Substitutions at the interface between an antibody Fv and a bacterial four-helix bundle protein

The target, a bacterial four-helix bundle protein, had the sequence: MEKNVKKELDTIKQMVLRWQKSYLGWARDDGGNDYLIEEFSEEISMYVSPLVRRLCENDFLTSFEHHEFMDSCYNQLNELHDLIKIKEAETKTKPKGIWA

The starting antibody Fv, numbered sequentially along each chain, was: VH: QVQLVESGGGVVRPGRSLRLSCAASGFTFSSHRMNWVRQAPGKGLEWVAYIRYFGNSKYYRDSVKGRFTISRDDSKNTLYLQMNSLRTEDTAVYYCAREVRVLPDGGPPQHAMDVWGLGTTVTVSS VL: DIVMTQSPLSLSVTPGEPASISCRSSQSHVHSDGKTYPDWYLQKPGHSPQLLIYLDSDRASGVPDRFSGSGSGTEYTLKISRVEAEDVGVYYCMQRWGPYITFGQGTKLEIK

Structure prediction before any mutation:
Amino acid sequence: MEKNVKKELDTIKQMVLRWQKSYLGWARDDGGNDYLIEEFSEEISMYVSPLVRRLCENDFLTSFEHHEFMDSCYNQLNELHDLIKIKEAETKTKPKGIWA
Amino acid sequence: QVQLVESGGGVVRPGRSLRLSCAASGFTFSSHRMNWVRQAPGKGLEWVAYIRYFGNSKYYRDSVKGRFTISRDDSKNTLYLQMNSLRTEDTAVYYCAREVRVLPDGGPPQHAMDVWGLGTTVTVSS
Amino acid sequence: DIVMTQSPLSLSVTPGEPASISCRSSQSHVHSDGKTYPDWYLQKPGHSPQLLIYLDSDRASGVPDRFSGSGSGTEYTLKISRVEAEDVGVYYCMQRWGPYITFGQGTKLEIK
């Protein structure tokens, strides 16, 4: 993989990480967060995947490199799901009492 | 040129059904989320439903949930709204609207309704 | 439910003078860690709505620079620096709340 292609992919990876953190920031403690997983999944599939596929089609990436990069992006989606579940669980473990 | 044209409106009695269509042209329909927005006579805008790409997810305002179904046929560039169990309060002009993806600084991507159709009128009266 | 309250509901302006329209969420528990990005729409008499401002402050294509949007938290403002006859219509703010979309009740702008 050429240096300039690796730099472009690293830029995309950092963008996906920033998106994940922003979606987590939108997540509510009391649930109703499934739509955030749908939003993030759509951004990966509609805007990241076609870009990386074009790099592979133009021989800037091997099929293996293409697959590995896309797996890393979708792992960020799985991590968001897990982080949201942790955030929701922290609310449920707070002391109960005369809370609203 | 980007265009949305609604059809299928009419006058019906309460409890009946109607199916609205929105024909899209001048853009890649399958790449856009789509909305139905309605406006009762002399009233403001009220969001009804939207549908994501490929029809995978649908969201509805509470007052129409279970009665209305949004759908799309990407091979025909057409958005649909199936309206069952119609009520007098469903009387409105119904617009279809295209969403476009917009990118804020430092936030996740957002969407705006950049293209609207001319509307089709639904009247529900006894 | 989240209610978007616009003020004023009606506005009568002399041509060339400024106008200001506000939009406020009725709920104090809008998510505190994320940004809210309201849009503004204009519906001219006899026409369908058109996008005016998106992402709080960005003008849609073809919208003159006399239109500006700003705000933070739960309060947002649309300003017209010099009102023209073509600006007549009803202005709507819009926000997303979770997966749902909510419009304000509208502000009618008229020329004196």

The site was largely helical. Target Glu38, Glu39, Glu42 and Glu43 formed an acidic patch beside Met46 and Tyr47, faced by heavy-chain Arg33, Arg52 and Arg101, while target Trp19, Ser22, Tyr23, Trp26 and Tyr35 offered a mostly aromatic surface. All structures and outcomes were computed, and none was measured in the laboratory. Each mutant was made from and compared with the working design, the best sequence up to that point.

The mutant combining heavy-chain Pro108→Tyr/light-chain Lys35→Tyr was predicted to bind the target less well and was set aside. The proline had rested against target Ser22, Tyr23 and Trp26, whereas its replacement kept only Ser22. Light-chain position 35 merely grazed target Trp26 in both forms. Poorer packing at heavy-chain 108 was a plausible cause, although the substitutions were not separated.

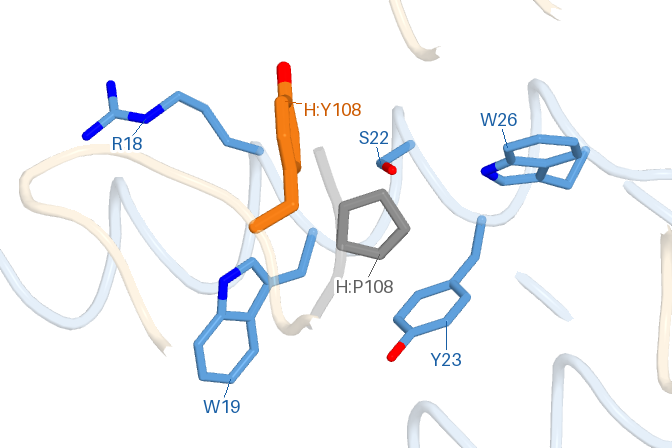
Heavy-chain Pro108→Tyr, with the old side chain in gray, the new in orange, and target Arg18, Trp19, Ser22, Tyr23 and Trp26 in blue. Throughout, dashed lines are the polar contacts of just the one model drawn; a bond that most other predictions lack is treated as absent in the text.

On the next prediction, light-chain Gly98→Phe would leave binding about the same. The glycine had scarcely reached target Tyr35; phenylalanine lay against target Trp26, Tyr35 and Glu39 and made a backbone hydrogen bond with Tyr35. Heavy-chain Pro108 lost its contact with target Trp26, however, which may have offset the gains. The substitution was not kept.

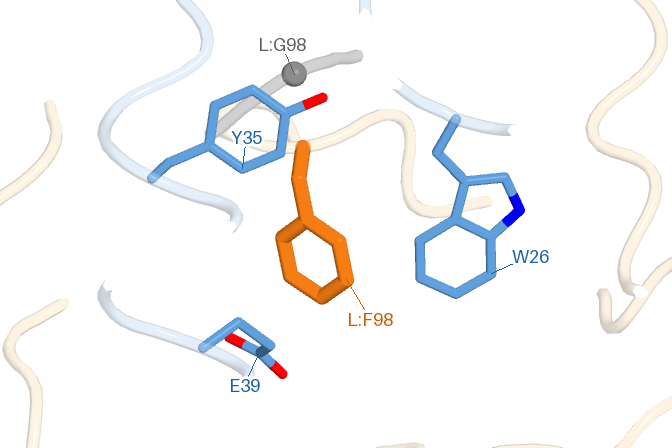
Light-chain Gly98→Phe with target Trp26, Tyr35 and Glu39.

Our calculations indicated that heavy-chain Arg52→Lys/Arg101→Ile with light-chain Lys35→Asp/Thr36→Ile was roughly neutral toward complex formation, so the working design stood. Heavy-chain Lys52 preserved the salt bridges to target Glu38, Glu39 and Glu42, while Ile101 stayed on target Tyr47 but gave up Glu43. Light-chain Asp35 remained peripheral, and Ile36 settled against target Trp26. New contacts from heavy-chain Gly107 and Pro108 to target Trp19 may have helped balance the lost salt bridge.

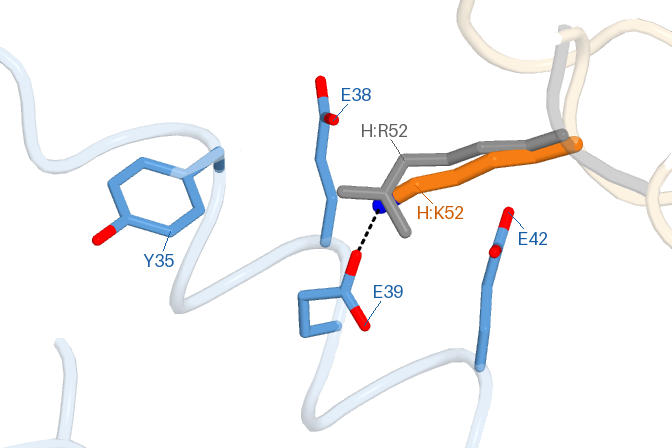
Heavy-chain Arg52→Lys with target Tyr35, Glu38, Glu39 and Glu42.

The heavy-chain Leu103→Phe mutant was predicted to bind better and became the working design. Leucine had made no consistent target contact, but phenylalanine packed against target Tyr47, suggesting that the larger, flat side chain suited this aromatic partner. The surrounding heavy-chain loop also engaged further: Gly107 formed a backbone hydrogen bond with target Trp19, Pro108 met the same tryptophan, and His111 hydrogen-bonded to target Glu43.

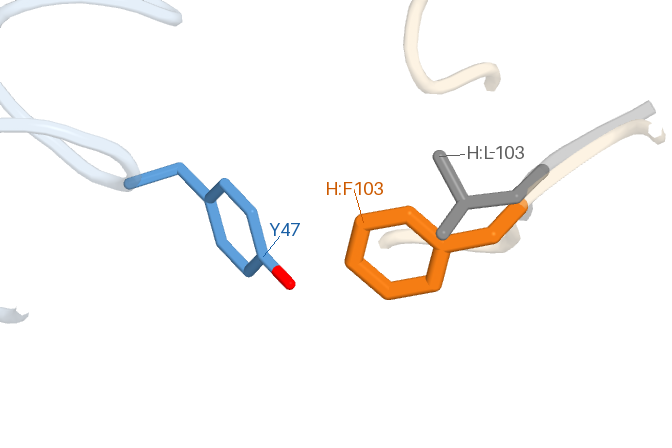
Heavy-chain Leu103→Phe with target Tyr47.

As modelled, heavy-chain Arg52→Leu with light-chain His31→Ser/Lys35→Pro/Trp97→Tyr would strengthen binding, and all four substitutions were carried forward. Heavy-chain Leu52 still covered target Glu38, Glu39 and Glu42, though without salt bridges, and heavy-chain Arg33 and Arg101 lost their bridges to target Glu42 and Glu43, respectively. In exchange, heavy-chain Tyr50 and Tyr53 hydrogen-bonded to target Glu39 and Glu43. In the light chain, position 31 moved from target Trp26 to Gly25, Pro35 stayed marginal, and Tyr97 reached target Arg28. No single substitution could be credited, but the acidic patch apparently did not need every available salt bridge.

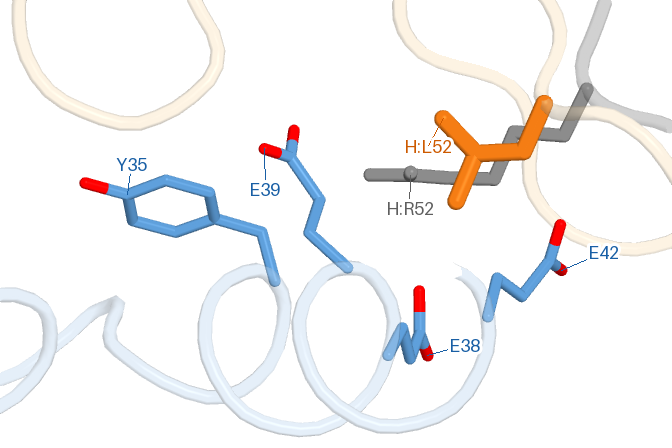
Heavy-chain Arg52→Leu with target Tyr35, Glu38, Glu39 and Glu42.

The calculations indicated that light-chain Tyr97→Trp/Gly98→Tyr disfavored complex formation, and the pair was dropped. Light-chain Trp97 only brushed target Arg28, against which the tyrosine had packed. Light-chain Tyr98 gained much the same contacts with target Trp26, Tyr35 and Glu39 as phenylalanine had earlier. Again, added contact at this position came without an overall benefit.

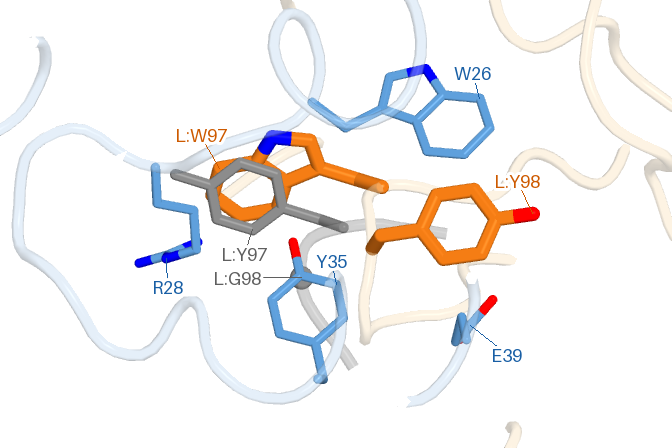
Light-chain Tyr97→Trp/Gly98→Tyr with target Trp26, Arg28, Tyr35 and Glu39.

The heavy-chain Gly106→Asp mutant was expected to bind less well and was discarded. Glycine had lightly touched target Arg18 and Ser22, whereas aspartate held no stable contact, even with that arginine. The contacts explained little here; the loop may have relied on the backbone freedom of glycine.

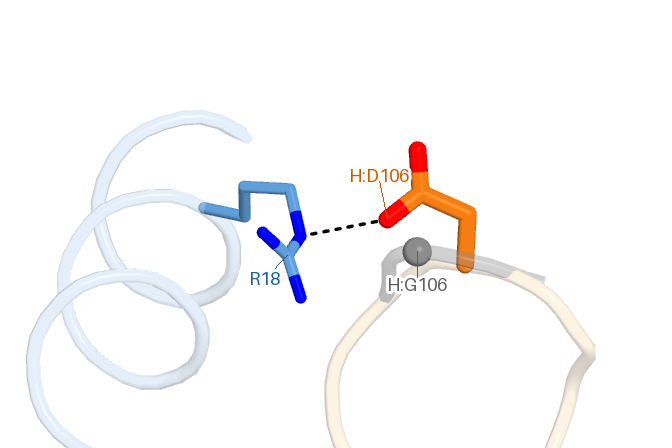
Heavy-chain Gly106→Asp with target Arg18.

By prediction, heavy-chain Arg33→Lys/Leu52→Lys would weaken binding, so neither was retained. Lys33 paired with target Glu39 and Glu42 instead of Glu39 and Glu43, and Lys52 formed salt bridges with the glutamates that leucine had covered. Meanwhile, heavy-chain Tyr50 and Tyr53 lost their hydrogen bonds to the patch. The extra charge pairing seemingly failed to compensate, although either substitution could have been responsible.

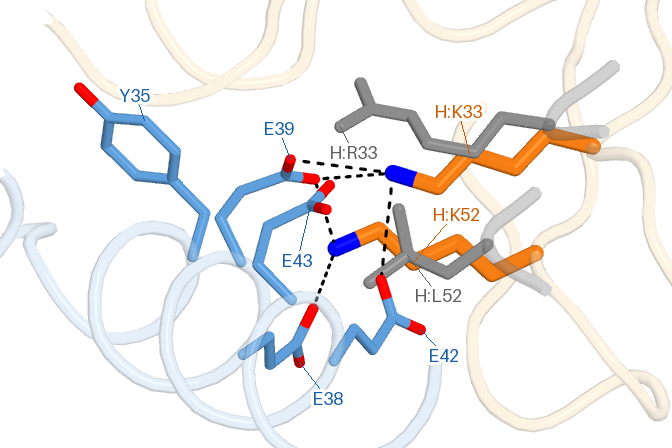
Heavy-chain Arg33→Lys/Leu52→Lys with target Tyr35, Glu38, Glu39, Glu42 and Glu43.

We calculated that heavy-chain Tyr53→Pro/Phe54→Val/Pro108→Thr with light-chain Ser31→Asn had little effect on complex formation, and the working design was unchanged. Heavy-chain Pro53 and Val54 both met target Glu42 and Met46 but lacked their predecessors' hydrogen bonds, and light-chain Asn31 left target Gly25. Heavy-chain Thr108 retained the packing against target Trp19, Ser22, Tyr23 and Trp26 and added a hydrogen bond to Ser22, suggesting that a compact side chain fitted where tyrosine had not.

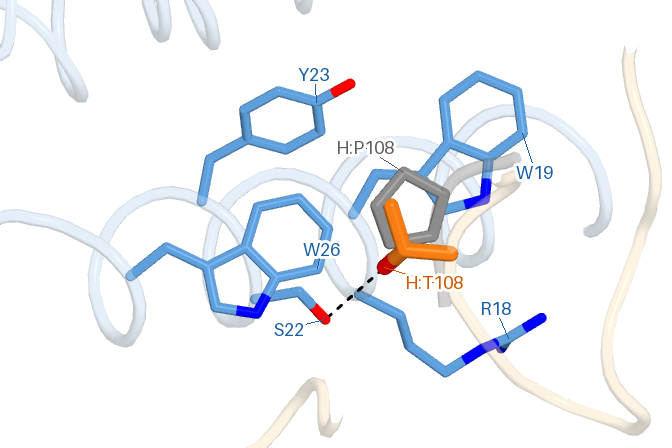
Heavy-chain Pro108→Thr with target Arg18, Trp19, Ser22, Tyr23 and Trp26.

With light-chain Tyr97→Trp alone, predicted binding was about the same, and tyrosine stayed. Either ring could lie against target Arg28. The earlier decline with light-chain Tyr97→Trp/Gly98→Tyr therefore probably arose from Tyr98 or from placing the two bulky residues together.

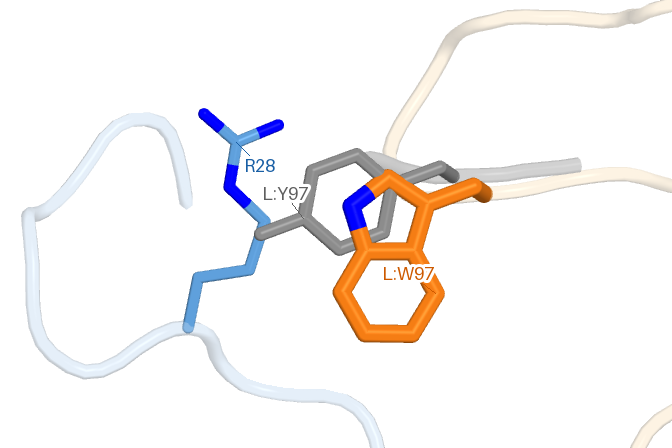
Light-chain Tyr97→Trp with target Arg28.

According to the model, heavy-chain Ser31→Asp/Tyr53→Met would make binding stronger, and both entered the working design. Position 31 only skimmed target Met46 before and after. Met53 gave up the tyrosine's contacts with target Glu43, kept Met46 and the backbone hydrogen bond to Glu42, and now packed against Glu42 as well. Heavy-chain Phe54 withdrew from target Glu42 and Ser45, while heavy-chain Arg33 packed against target Glu39 and Glu42 and regained its bridge to the latter. The flexible methionine may have made room for this arginine, but its effect was not isolated.

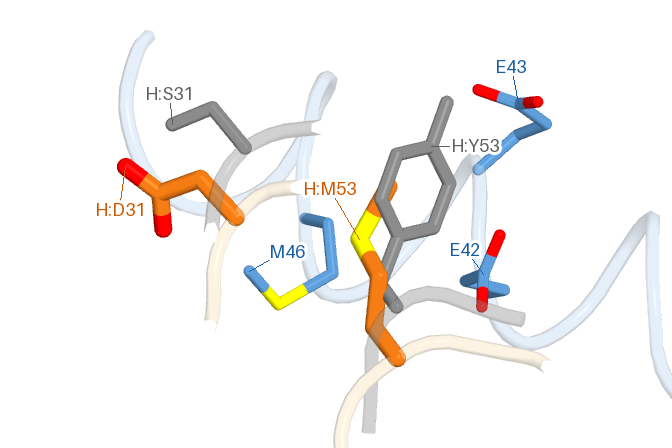
Heavy-chain Ser31→Asp/Tyr53→Met with target Glu42, Glu43 and Met46.

Our calculations indicated that heavy-chain Arg33→Phe/Ser57→Arg strongly disfavored complex formation, and it was rejected. Arg33 had bridged target Glu39, Glu42 and Glu43, whereas phenylalanine only leaned on Glu39. Arg57 exchanged the serine's hydrogen bond to target Glu38 for a salt bridge to Glu42, and light-chain Asp33 lost target Lys21 and Ser22. The likeliest reading was that a nonpolar ring suited the clustered carboxylates poorly and that a charge placed elsewhere could not make up for it, though neither substitution was examined alone.

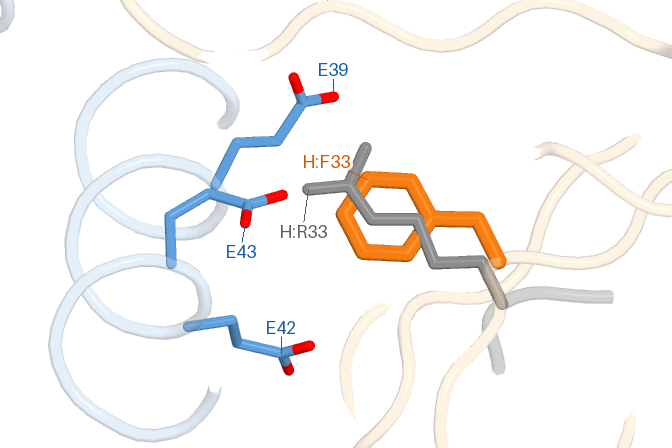
Heavy-chain Arg33→Phe with target Glu39, Glu42 and Glu43.

The heavy-chain Arg101→Val mutant was predicted to bind more weakly, so arginine remained. Valine kept target Tyr47 but lost the packing and salt bridge with Glu43, and heavy-chain His111 lost its hydrogen bond to that glutamate. Engaging target Glu43 thus appeared useful in this design. Isoleucine had been tolerated here earlier, but in another background and alongside substitutions that may have compensated.

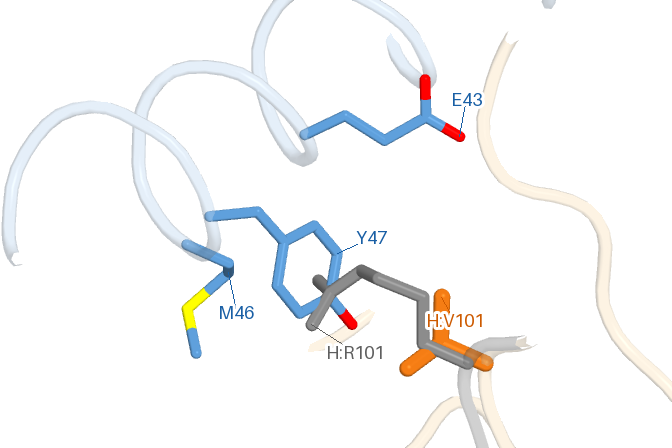
Heavy-chain Arg101→Val with target Glu43, Met46 and Tyr47.

On the following prediction, light-chain Asp33→Gln would make little difference to binding, and it was not adopted. Both residues lay against target Lys21 and made a backbone hydrogen bond with Ser22, with glutamine adding packing on that serine. The negative charge therefore seemed dispensable despite the neighbouring lysine.

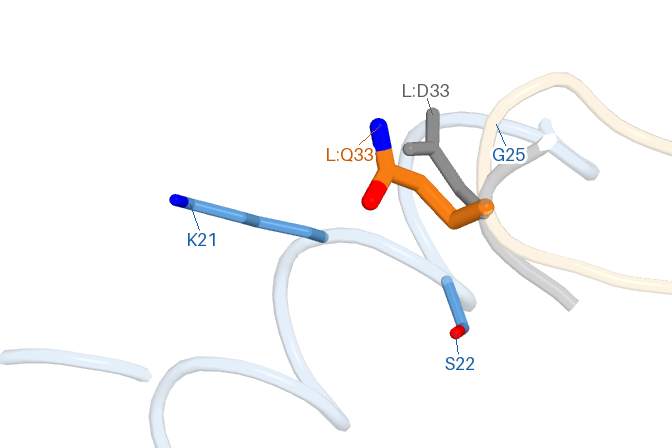
Light-chain Asp33→Gln with target Lys21, Ser22 and Gly25.

Heavy-chain Ser30→Lys/Phe54→Met was calculated to be about neutral toward complex formation and was left out. Position 30 stayed at the fringe of target Met46, while position 54 traded Met46 for packing and a backbone hydrogen bond with target Glu42. Heavy-chain Tyr59 gained a hydrogen bond to target Glu38, but light-chain Asp33 and Gly34 lost contacts, so the changes may have cancelled.

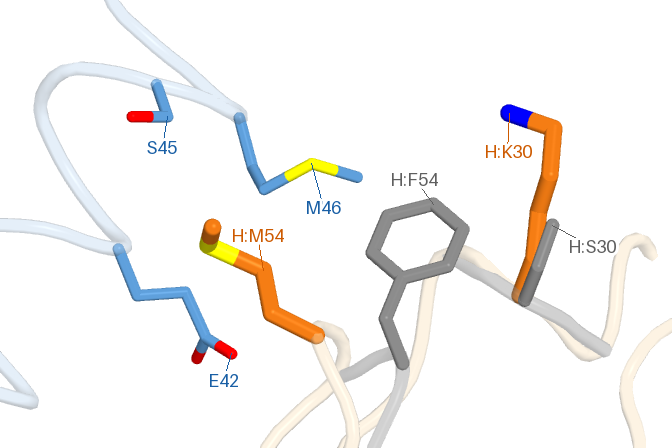
Heavy-chain Ser30→Lys/Phe54→Met with target Glu42, Ser45 and Met46.

The best design overall carried heavy-chain Ser31→Asp/Arg52→Leu/Tyr53→Met/Leu103→Phe and light-chain His31→Ser/Lys35→Pro/Trp97→Tyr. Its interface was modelled with confidence, and it was predicted to bind far better than the starting Fv.

Its sequence was: VH: QVQLVESGGGVVRPGRSLRLSCAASGFTFSDHRMNWVRQAPGKGLEWVAYILMFGNSKYYRDSVKGRFTISRDDSKNTLYLQMNSLRTEDTAVYYCAREVRVFPDGGPPQHAMDVWGLGTTVTVSS VL: DIVMTQSPLSLSVTPGEPASISCRSSQSHVSSDGPTYPDWYLQKPGHSPQLLIYLDSDRASGVPDRFSGSGSGTEYTLKISRVEAEDVGVYYCMQRYGPYITFGQGTKLEIK

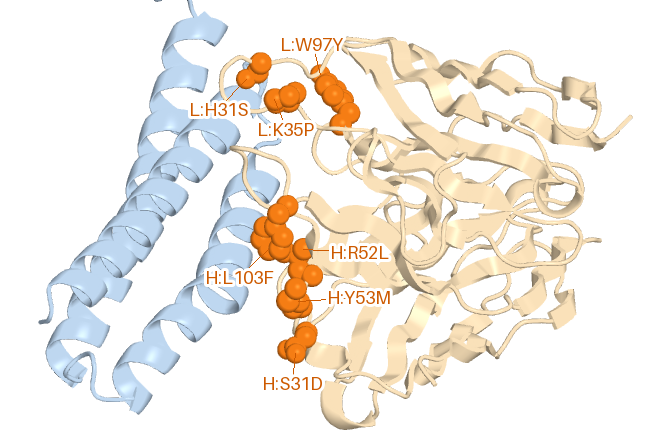
The whole final complex, with the target in pale blue, the binder in pale orange, and side chains that differ from the start as orange spheres.

Taken together, the predictions favored selectively placed positive charge: heavy-chain Arg33 among target Glu39, Glu42 and Glu43, and heavy-chain Arg101 across target Glu43 and Tyr47. Around these, they favored nonpolar packing from heavy-chain Leu52 and Met53, each introduced alongside other substitutions, while heavy-chain Tyr50, Ser57 and His111 supplied hydrogen bonds to the glutamates. The clearest single gain was an aromatic ring at heavy-chain 103 against target Tyr47. Over target Trp19, Ser22, Tyr23 and Trp26, the preferred heavy-chain loop kept its glycines and a compact residue at 108. The light chain accepted tyrosine or tryptophan at 97 and aspartate or glutamine at 33. The predictions argued against aspartate at heavy-chain 106 and valine at 101 and, on evidence from combined substitutions, against replacing heavy-chain Arg33 or placing tyrosine at 108. An aromatic residue at light-chain 98 added contacts without improving predicted binding.